# Editing a nanobody against a DUF190 domain-containing protein

The target is a DUF190 domain-containing protein from Porphyromonas.

Target sequence: MYRVNVSLFIKAQEYQLLDKFLRTTLVPQLRGDEGVAQVDLLEVMAQAPVVEMAQPMDDMVLALLISLEQEQDVEHYLSEVLGERLELLGKTFGERVLYHVTPMRQIAL

Starting nanobody, numbered sequentially along the chain: EVQLVESGGGLVQAGGSLRLSCAASGSLFKLNPVGWYRQAPGKQRVVVASISPQGRTDYSNSVKGRFTISRDNAKNTVYLQMNSLKPEDTAVYYCWLIYFLGQAYWGQGTQVTVSS

Folding the sequences together gives this model.
């Protein structure tokens, strides 16, 4: 299992609008993408450190966790698919939502 | 396994201009913030400029109005146009790409020397 995390940084006043957009538009699209096994939305309970130069919004950090079944799906998803999904997010919210993307391999326990 | 390769450094007279480039490998470039740090001799590495995937730019106060950051996602390249250079801008300039909360890939750096 491979996980692509999209960290979303927003002010708390934007949360309800972002939550609606994620539930009605973005998450359904991500769940329909080939090779995607699961999509989870998480709120970071403690503020994570942010890179000084990537000026995040002050109040909330969300994790949009996209699970992919196979390693070979990860590179294709990053290069050909995810950018278009995040472009839609960017068109809707502009600079009100900042994001960065972290691919991860699940380590079996 | 992102590789970052800086170029465009060199020696320039005060008041001159240089354009730095940083070429990145892989698919993460267009999805993540990128930017430039610099380190002067005997000093800590400090922020110069950053640009988000959406095109939002941020600059340190010491370079605002003189430096311009831009990105070309089709070429996986970030640029730093440096105008009105001062001897205080002399440093090694490092390209970086964020991939996780506070974690980044770094290039090897390119030397910029501004003579008086």

All structures and binding effects here are model predictions, not experimental findings.

## Step 1: L31H

One edit is made to the binder's CDR1: L31H. The predicted outcome is essentially no change in binding. Leucine rests against the target's helix residue L78 and strand residue V101. Histidine keeps the V101 contact, reaches L82 and hydrogen-bonds to the L78 backbone, but a few contacts elsewhere disappear. The gains and losses may cancel, and the starting design is retained.

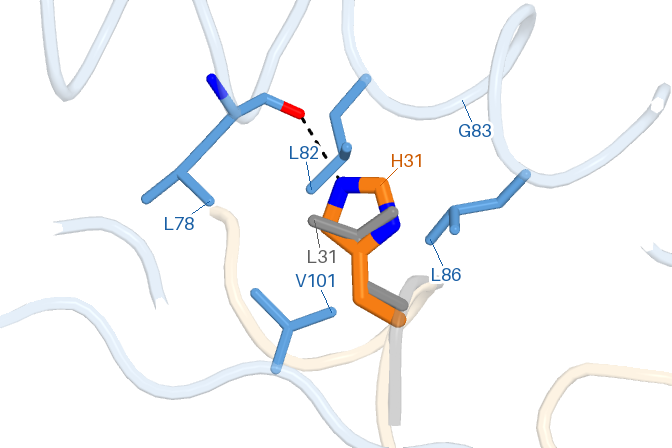
L31H beside target L78, L82 and V101, with the old side chain gray, the new one orange and target residues blue. Each close-up shows one of several predicted models, with close polar atoms joined by dashes; the discussion ignores those that don't recur across predictions.

## Step 2: L31M and Q54Y

With L31M and Q54Y, predicted binding appears diminished. In the starting design, Q54 in CDR2 hydrogen-bonds to the backbone of target G94 and V97 and lies against target Y99. The variant has no reliable modelled pose, so its contacts cannot show which edit is responsible. Neither is kept.

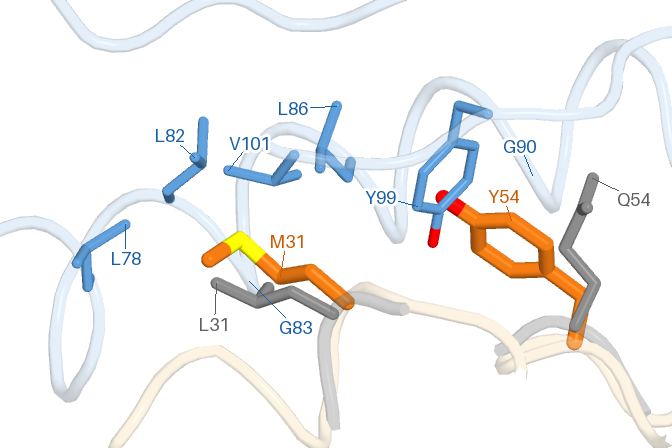
L31M and Q54Y, overlaid on the earlier pose, near target L78, Y99 and V101.

## Step 3: S27R and F100L

Binding after S27R and F100L is predicted to be weaker. The binder's small S27, in CDR1, hydrogen-bonds to target E75 and sits against L78 and S79, while its F100, in CDR3, touches target T102. Arginine could in principle pair with glutamate, but this variant cannot be placed with confidence. Both edits are dropped.

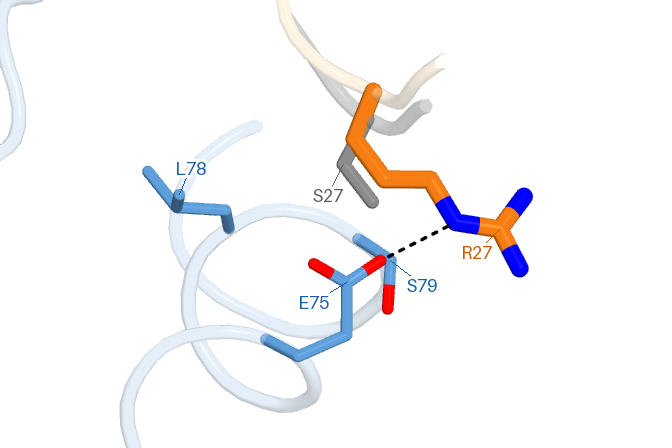
S27R beside target E75, L78 and S79.

## Step 4: L101Y

Consider L101Y in CDR3. Relative to the best design so far, predicted affinity is raised. Leucine touches target F9 and A48, and tyrosine keeps both while adding target H100. A larger aromatic side chain plausibly fits better among the rings on these target strands. L101Y is carried forward.

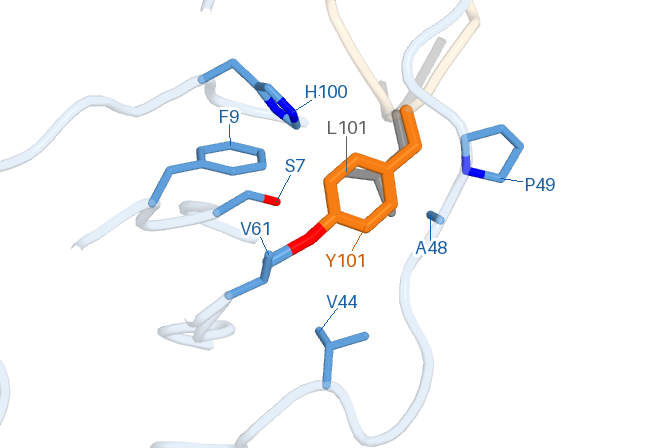
L101Y among target F9, A48 and H100.

## Step 5: K30S and Y101V

The predicted effect of K30S and Y101V is that binding gets weaker. In CDR1, lysine lies against target S79 and hydrogen-bonds to its backbone, whereas serine makes no lasting contact. Valine at 101 loses target F9 and only grazes A48 and H100. Both replacements seem too short, though their effects cannot be separated, and neither is kept.

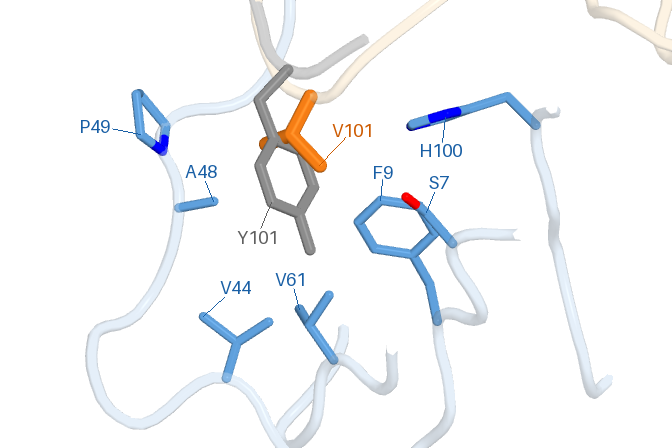
Y101V near target F9, A48 and H100.

## Step 6: S27T and Y101H

Against the best design so far, S27T with Y101H is predicted to lose on binding. Threonine keeps target S79 but not L78, which the binder's neighboring L28 also releases. Of tyrosine's three target partners, histidine retains only F9. Either loss could matter, and the pair is discarded.

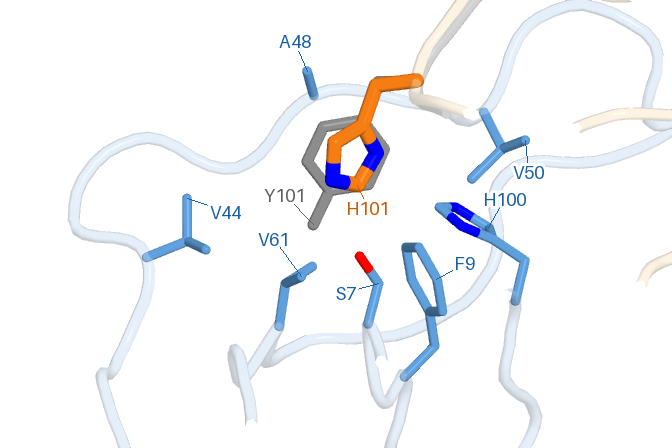
Y101H near target F9, A48 and H100.

## Step 7: S50L and G102L

Two edits are made: S50L in CDR2 and G102L in CDR3. The predicted outcome is a large decline in binding. The binder's S50 has no stable target contact, and its G102 only brushes target loop residues P49 and V51. The variant yields no dependable pose. Leucine may crowd either site or restrict a backbone that needs glycine's flexibility. Both edits are dropped.

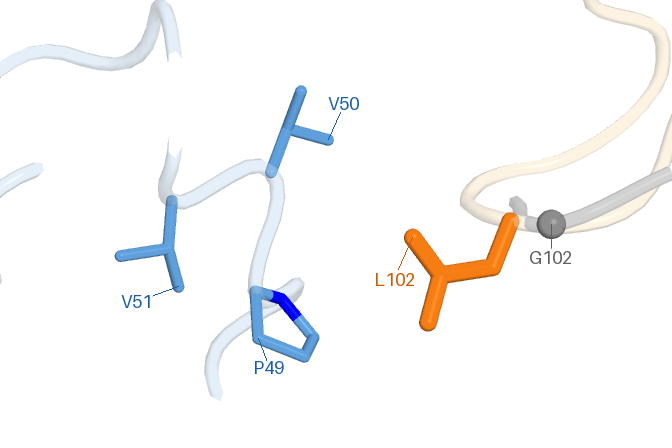
G102L beside target P49, V50 and V51.

## Step 8: Q54L and I98E

In the presence of Q54L and I98E, predicted binding appears greatly enhanced. Leucine gives up glutamine's two hydrogen bonds and settles against the target's helix residue G90 and strand residue Y99. In CDR3, isoleucine touched target M53 and H100, while glutamate only skims V51 and H100. The binder's Y101 also gains packing and a hydrogen bond with target S7. Nonpolar contact at 54 may help, but this step cannot divide the credit. Both edits are carried forward.

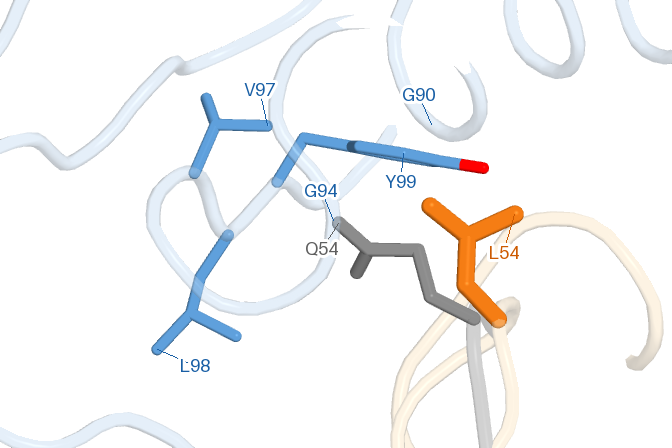
Q54L near target G90, G94, V97 and Y99.

## Step 9: S27I

Binding after S27I is predicted to be much weaker. Isoleucine lacks the hydroxyl that serine offers target E75, and it adds branched bulk beside L78 and S79. With no trustworthy pose the cause remains an inference, but a need for a very small polar residue would also fit the earlier arginine and threonine variants. Serine stays.

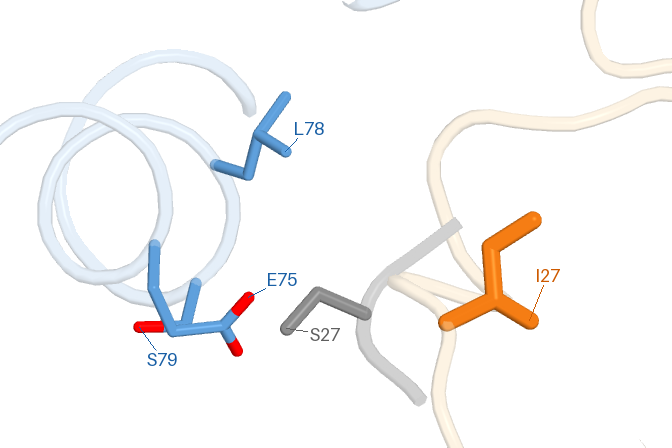
S27I, overlaid on the earlier pose, beside target E75, L78 and S79.

## Step 10: S52W

Consider S52W in CDR2. Relative to the best design so far, computed affinity is raised. Serine hardly reaches target L98, whereas tryptophan lies against F9, L98 and Y99. The binder's L54 also picks up target L89. The broad indole ring probably covers a hydrophobic strand surface that serine leaves unused. S52W is carried forward.

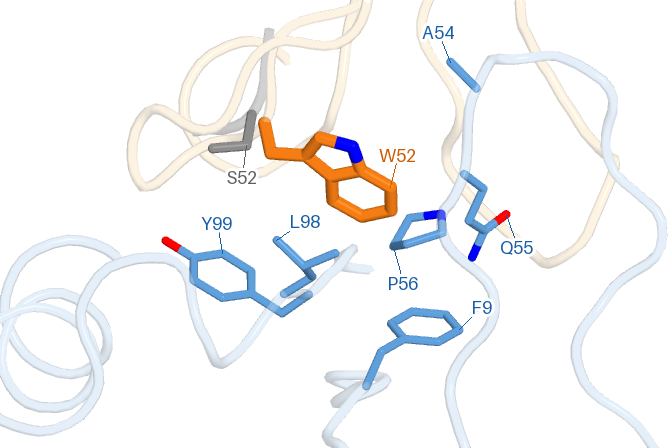
S52W beside target F9, L98 and Y99.

## Step 11: Y101L

The computed effect of the reversion Y101L is that binding gets weaker. Tyrosine now contacts target S7, F9, V61 and H100, with a hydrogen bond to S7, while leucine merely brushes H100. The binder's F100 also loses a contact it has by now formed with target M104. As with the valine and histidine variants, the replacement seems to lack tyrosine's reach. Y101 stays.

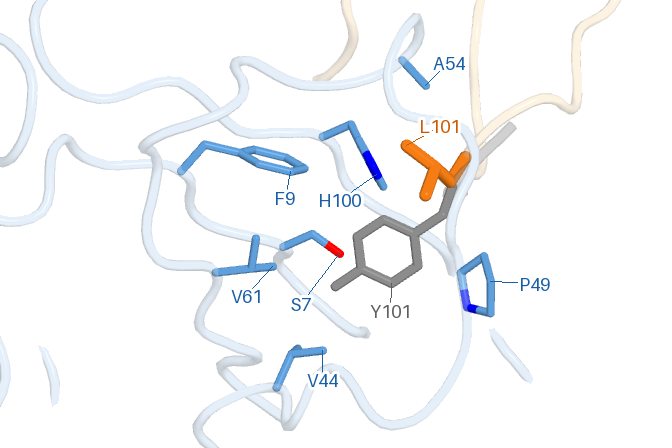
Y101L among target S7, F9, V61 and H100.

## Step 12: S50Y and Y99L

Against the best design so far, S50Y with Y99L is expected to lose on binding. Tyrosine at 50 turns a faint contact with target M53 into a firm one, and leucine at 99, in CDR3, preserves the backbone hydrogen bond to target T102. However, the binder's F100 loses target M104 and its Y101 loses target S7. Either edit may shift CDR3, and neither is kept.

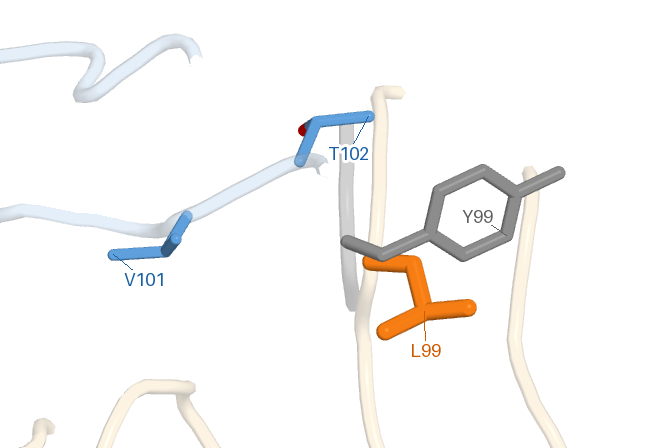
Y99L beside target V101 and T102.

## Step 13: P53L

One edit is made to CDR2: P53L. The predicted outcome is a steep decline in binding. Both side chains touch target Y99, so the local contact does not explain it. Elsewhere, the binder's L28, L54 and F100 lose target L78, L89 and M104, respectively. Proline's rigid ring may hold the loop in a shape that seats the wider interface, and P53 is retained.

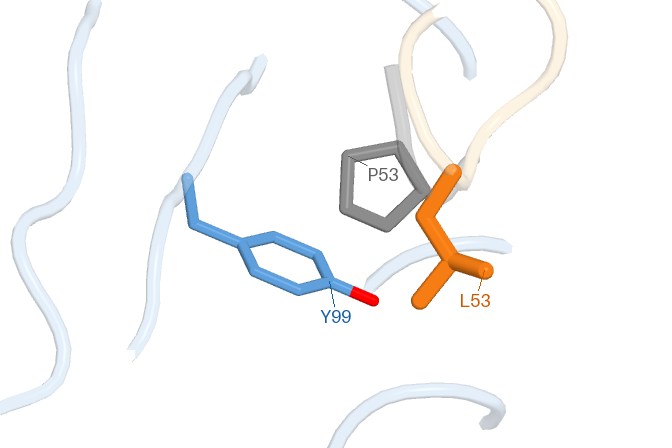
P53L beside target Y99.

## Step 14: L54Y

With L54Y, predicted binding appears diminished. Leucine bridges target L89, G90 and Y99. Tyrosine instead lies along G90, K91 and G94 and hydrogen-bonds to the K91 backbone, while the binder's F100 again loses target M104. The new bond apparently does not repay the lost hydrophobic packing, which is consistent with step 2. L54 stays.

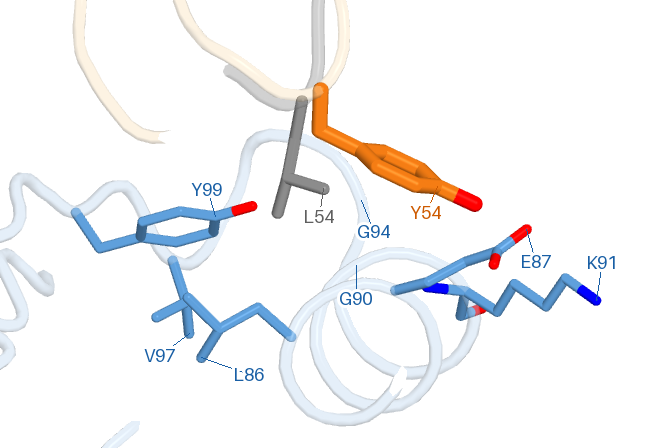
L54Y near target G90, K91, G94 and Y99.

## Step 15: R56F and Y99R

Binding after R56F and Y99R is predicted to be far weaker. In CDR2, phenylalanine keeps arginine's contacts with target E95 and L98 and adds M53, but removes a positive charge beside the glutamate. Arginine at 99 loses the backbone hydrogen bond to target T102. The binder's L31 gains a backbone bond to target V101, yet N32 stops packing there, F100 loses target M104, and Y101 loses its bond to target S7. Either edit could be responsible, and both are dropped.

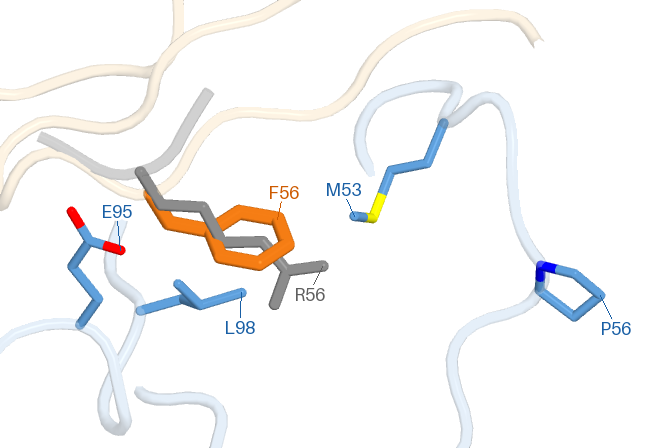
R56F near target M53, E95 and L98.

## Step 16: L54N

Consider L54N. Relative to the best design so far, predicted affinity is lowered. Asparagine restores the original glutamine's hydrogen bonds to the backbone of target G94 and V97, but abandons L89, G90 and Y99. The binder's Y37 and S50 gain contacts with target E52 and M53, while F100 loses target M104. With the tyrosine result, this suggests that compact nonpolar packing matters more here than hydrogen bonding. Leucine is retained.

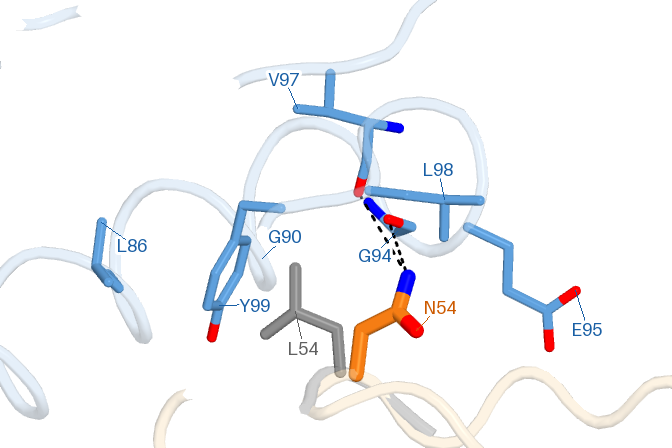
L54N near target G90, G94, V97 and Y99.

## Step 17: W52V

The predicted effect of W52V is that binding gets weaker. Like the original serine, valine scarcely touches target L98 and misses F9 and Y99. The binder's L54 also loses target L89. Hydrophobic character alone seems insufficient without tryptophan's size, so W52 stays.

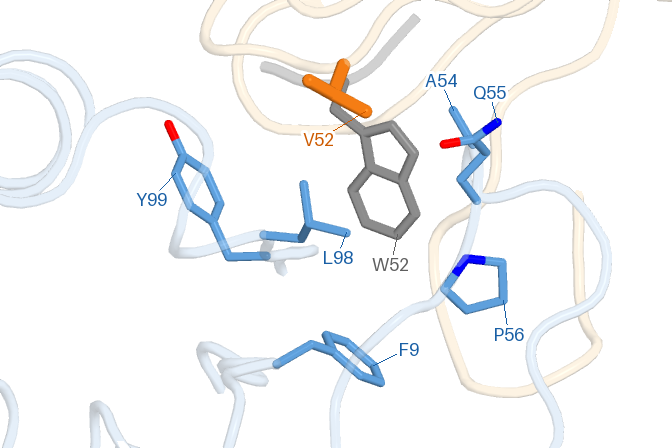
W52V near target F9, L98 and Y99.

## The resulting design

The best design overall comes from step 10 and carries S52W, Q54L, I98E and L101Y. Its modelled interface is confident, and it is predicted to bind far better than the starting nanobody.

Final sequence: EVQLVESGGGLVQAGGSLRLSCAASGSLFKLNPVGWYRQAPGKQRVVVASIWPLGRTDYSNSVKGRFTISRDNAKNTVYLQMNSLKPEDTAVYYCWLEYFYGQAYWGQGTQVTVSS

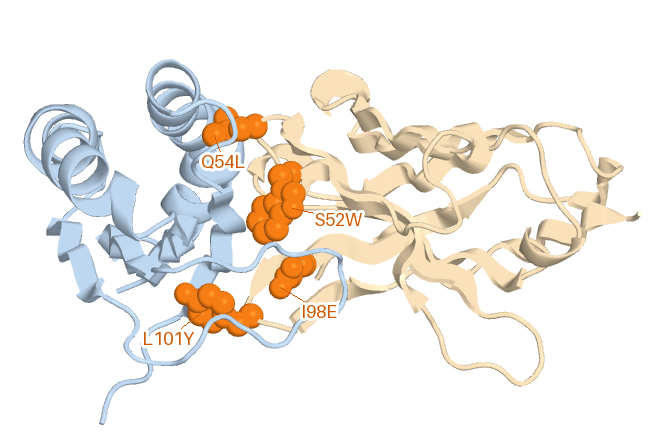
The final complex, with the target pale blue, the binder pale orange and side chains that differ from the start as orange spheres.

## What this target wants from a binder

The predictions favor large aromatic side chains on the target's strands: tryptophan at binder position 52 over F9, L98 and Y99, and tyrosine at 101 against F9, V61 and H100, with a hydrogen bond to S7. At binder position 54 they favor leucine, bridging the target's helix and strand through L89, G90 and Y99.

Supporting these are the binder's small polar S27 beside target E75 and its rigid P53. The binder's L28, K30, L31, N32, R56, Y99 and F100 also carry contacts, but none is tested alone except L31, where histidine is tolerated. E98 arrives with L54, so its own value is unresolved.

The predictions argue against branched bulk at binder position 27, smaller side chains at 52 or 101, leucine at 53, and trading the packing at 54 for hydrogen bonds. Enlarging 50 or 102 also warrants caution, although that evidence comes only from paired edits.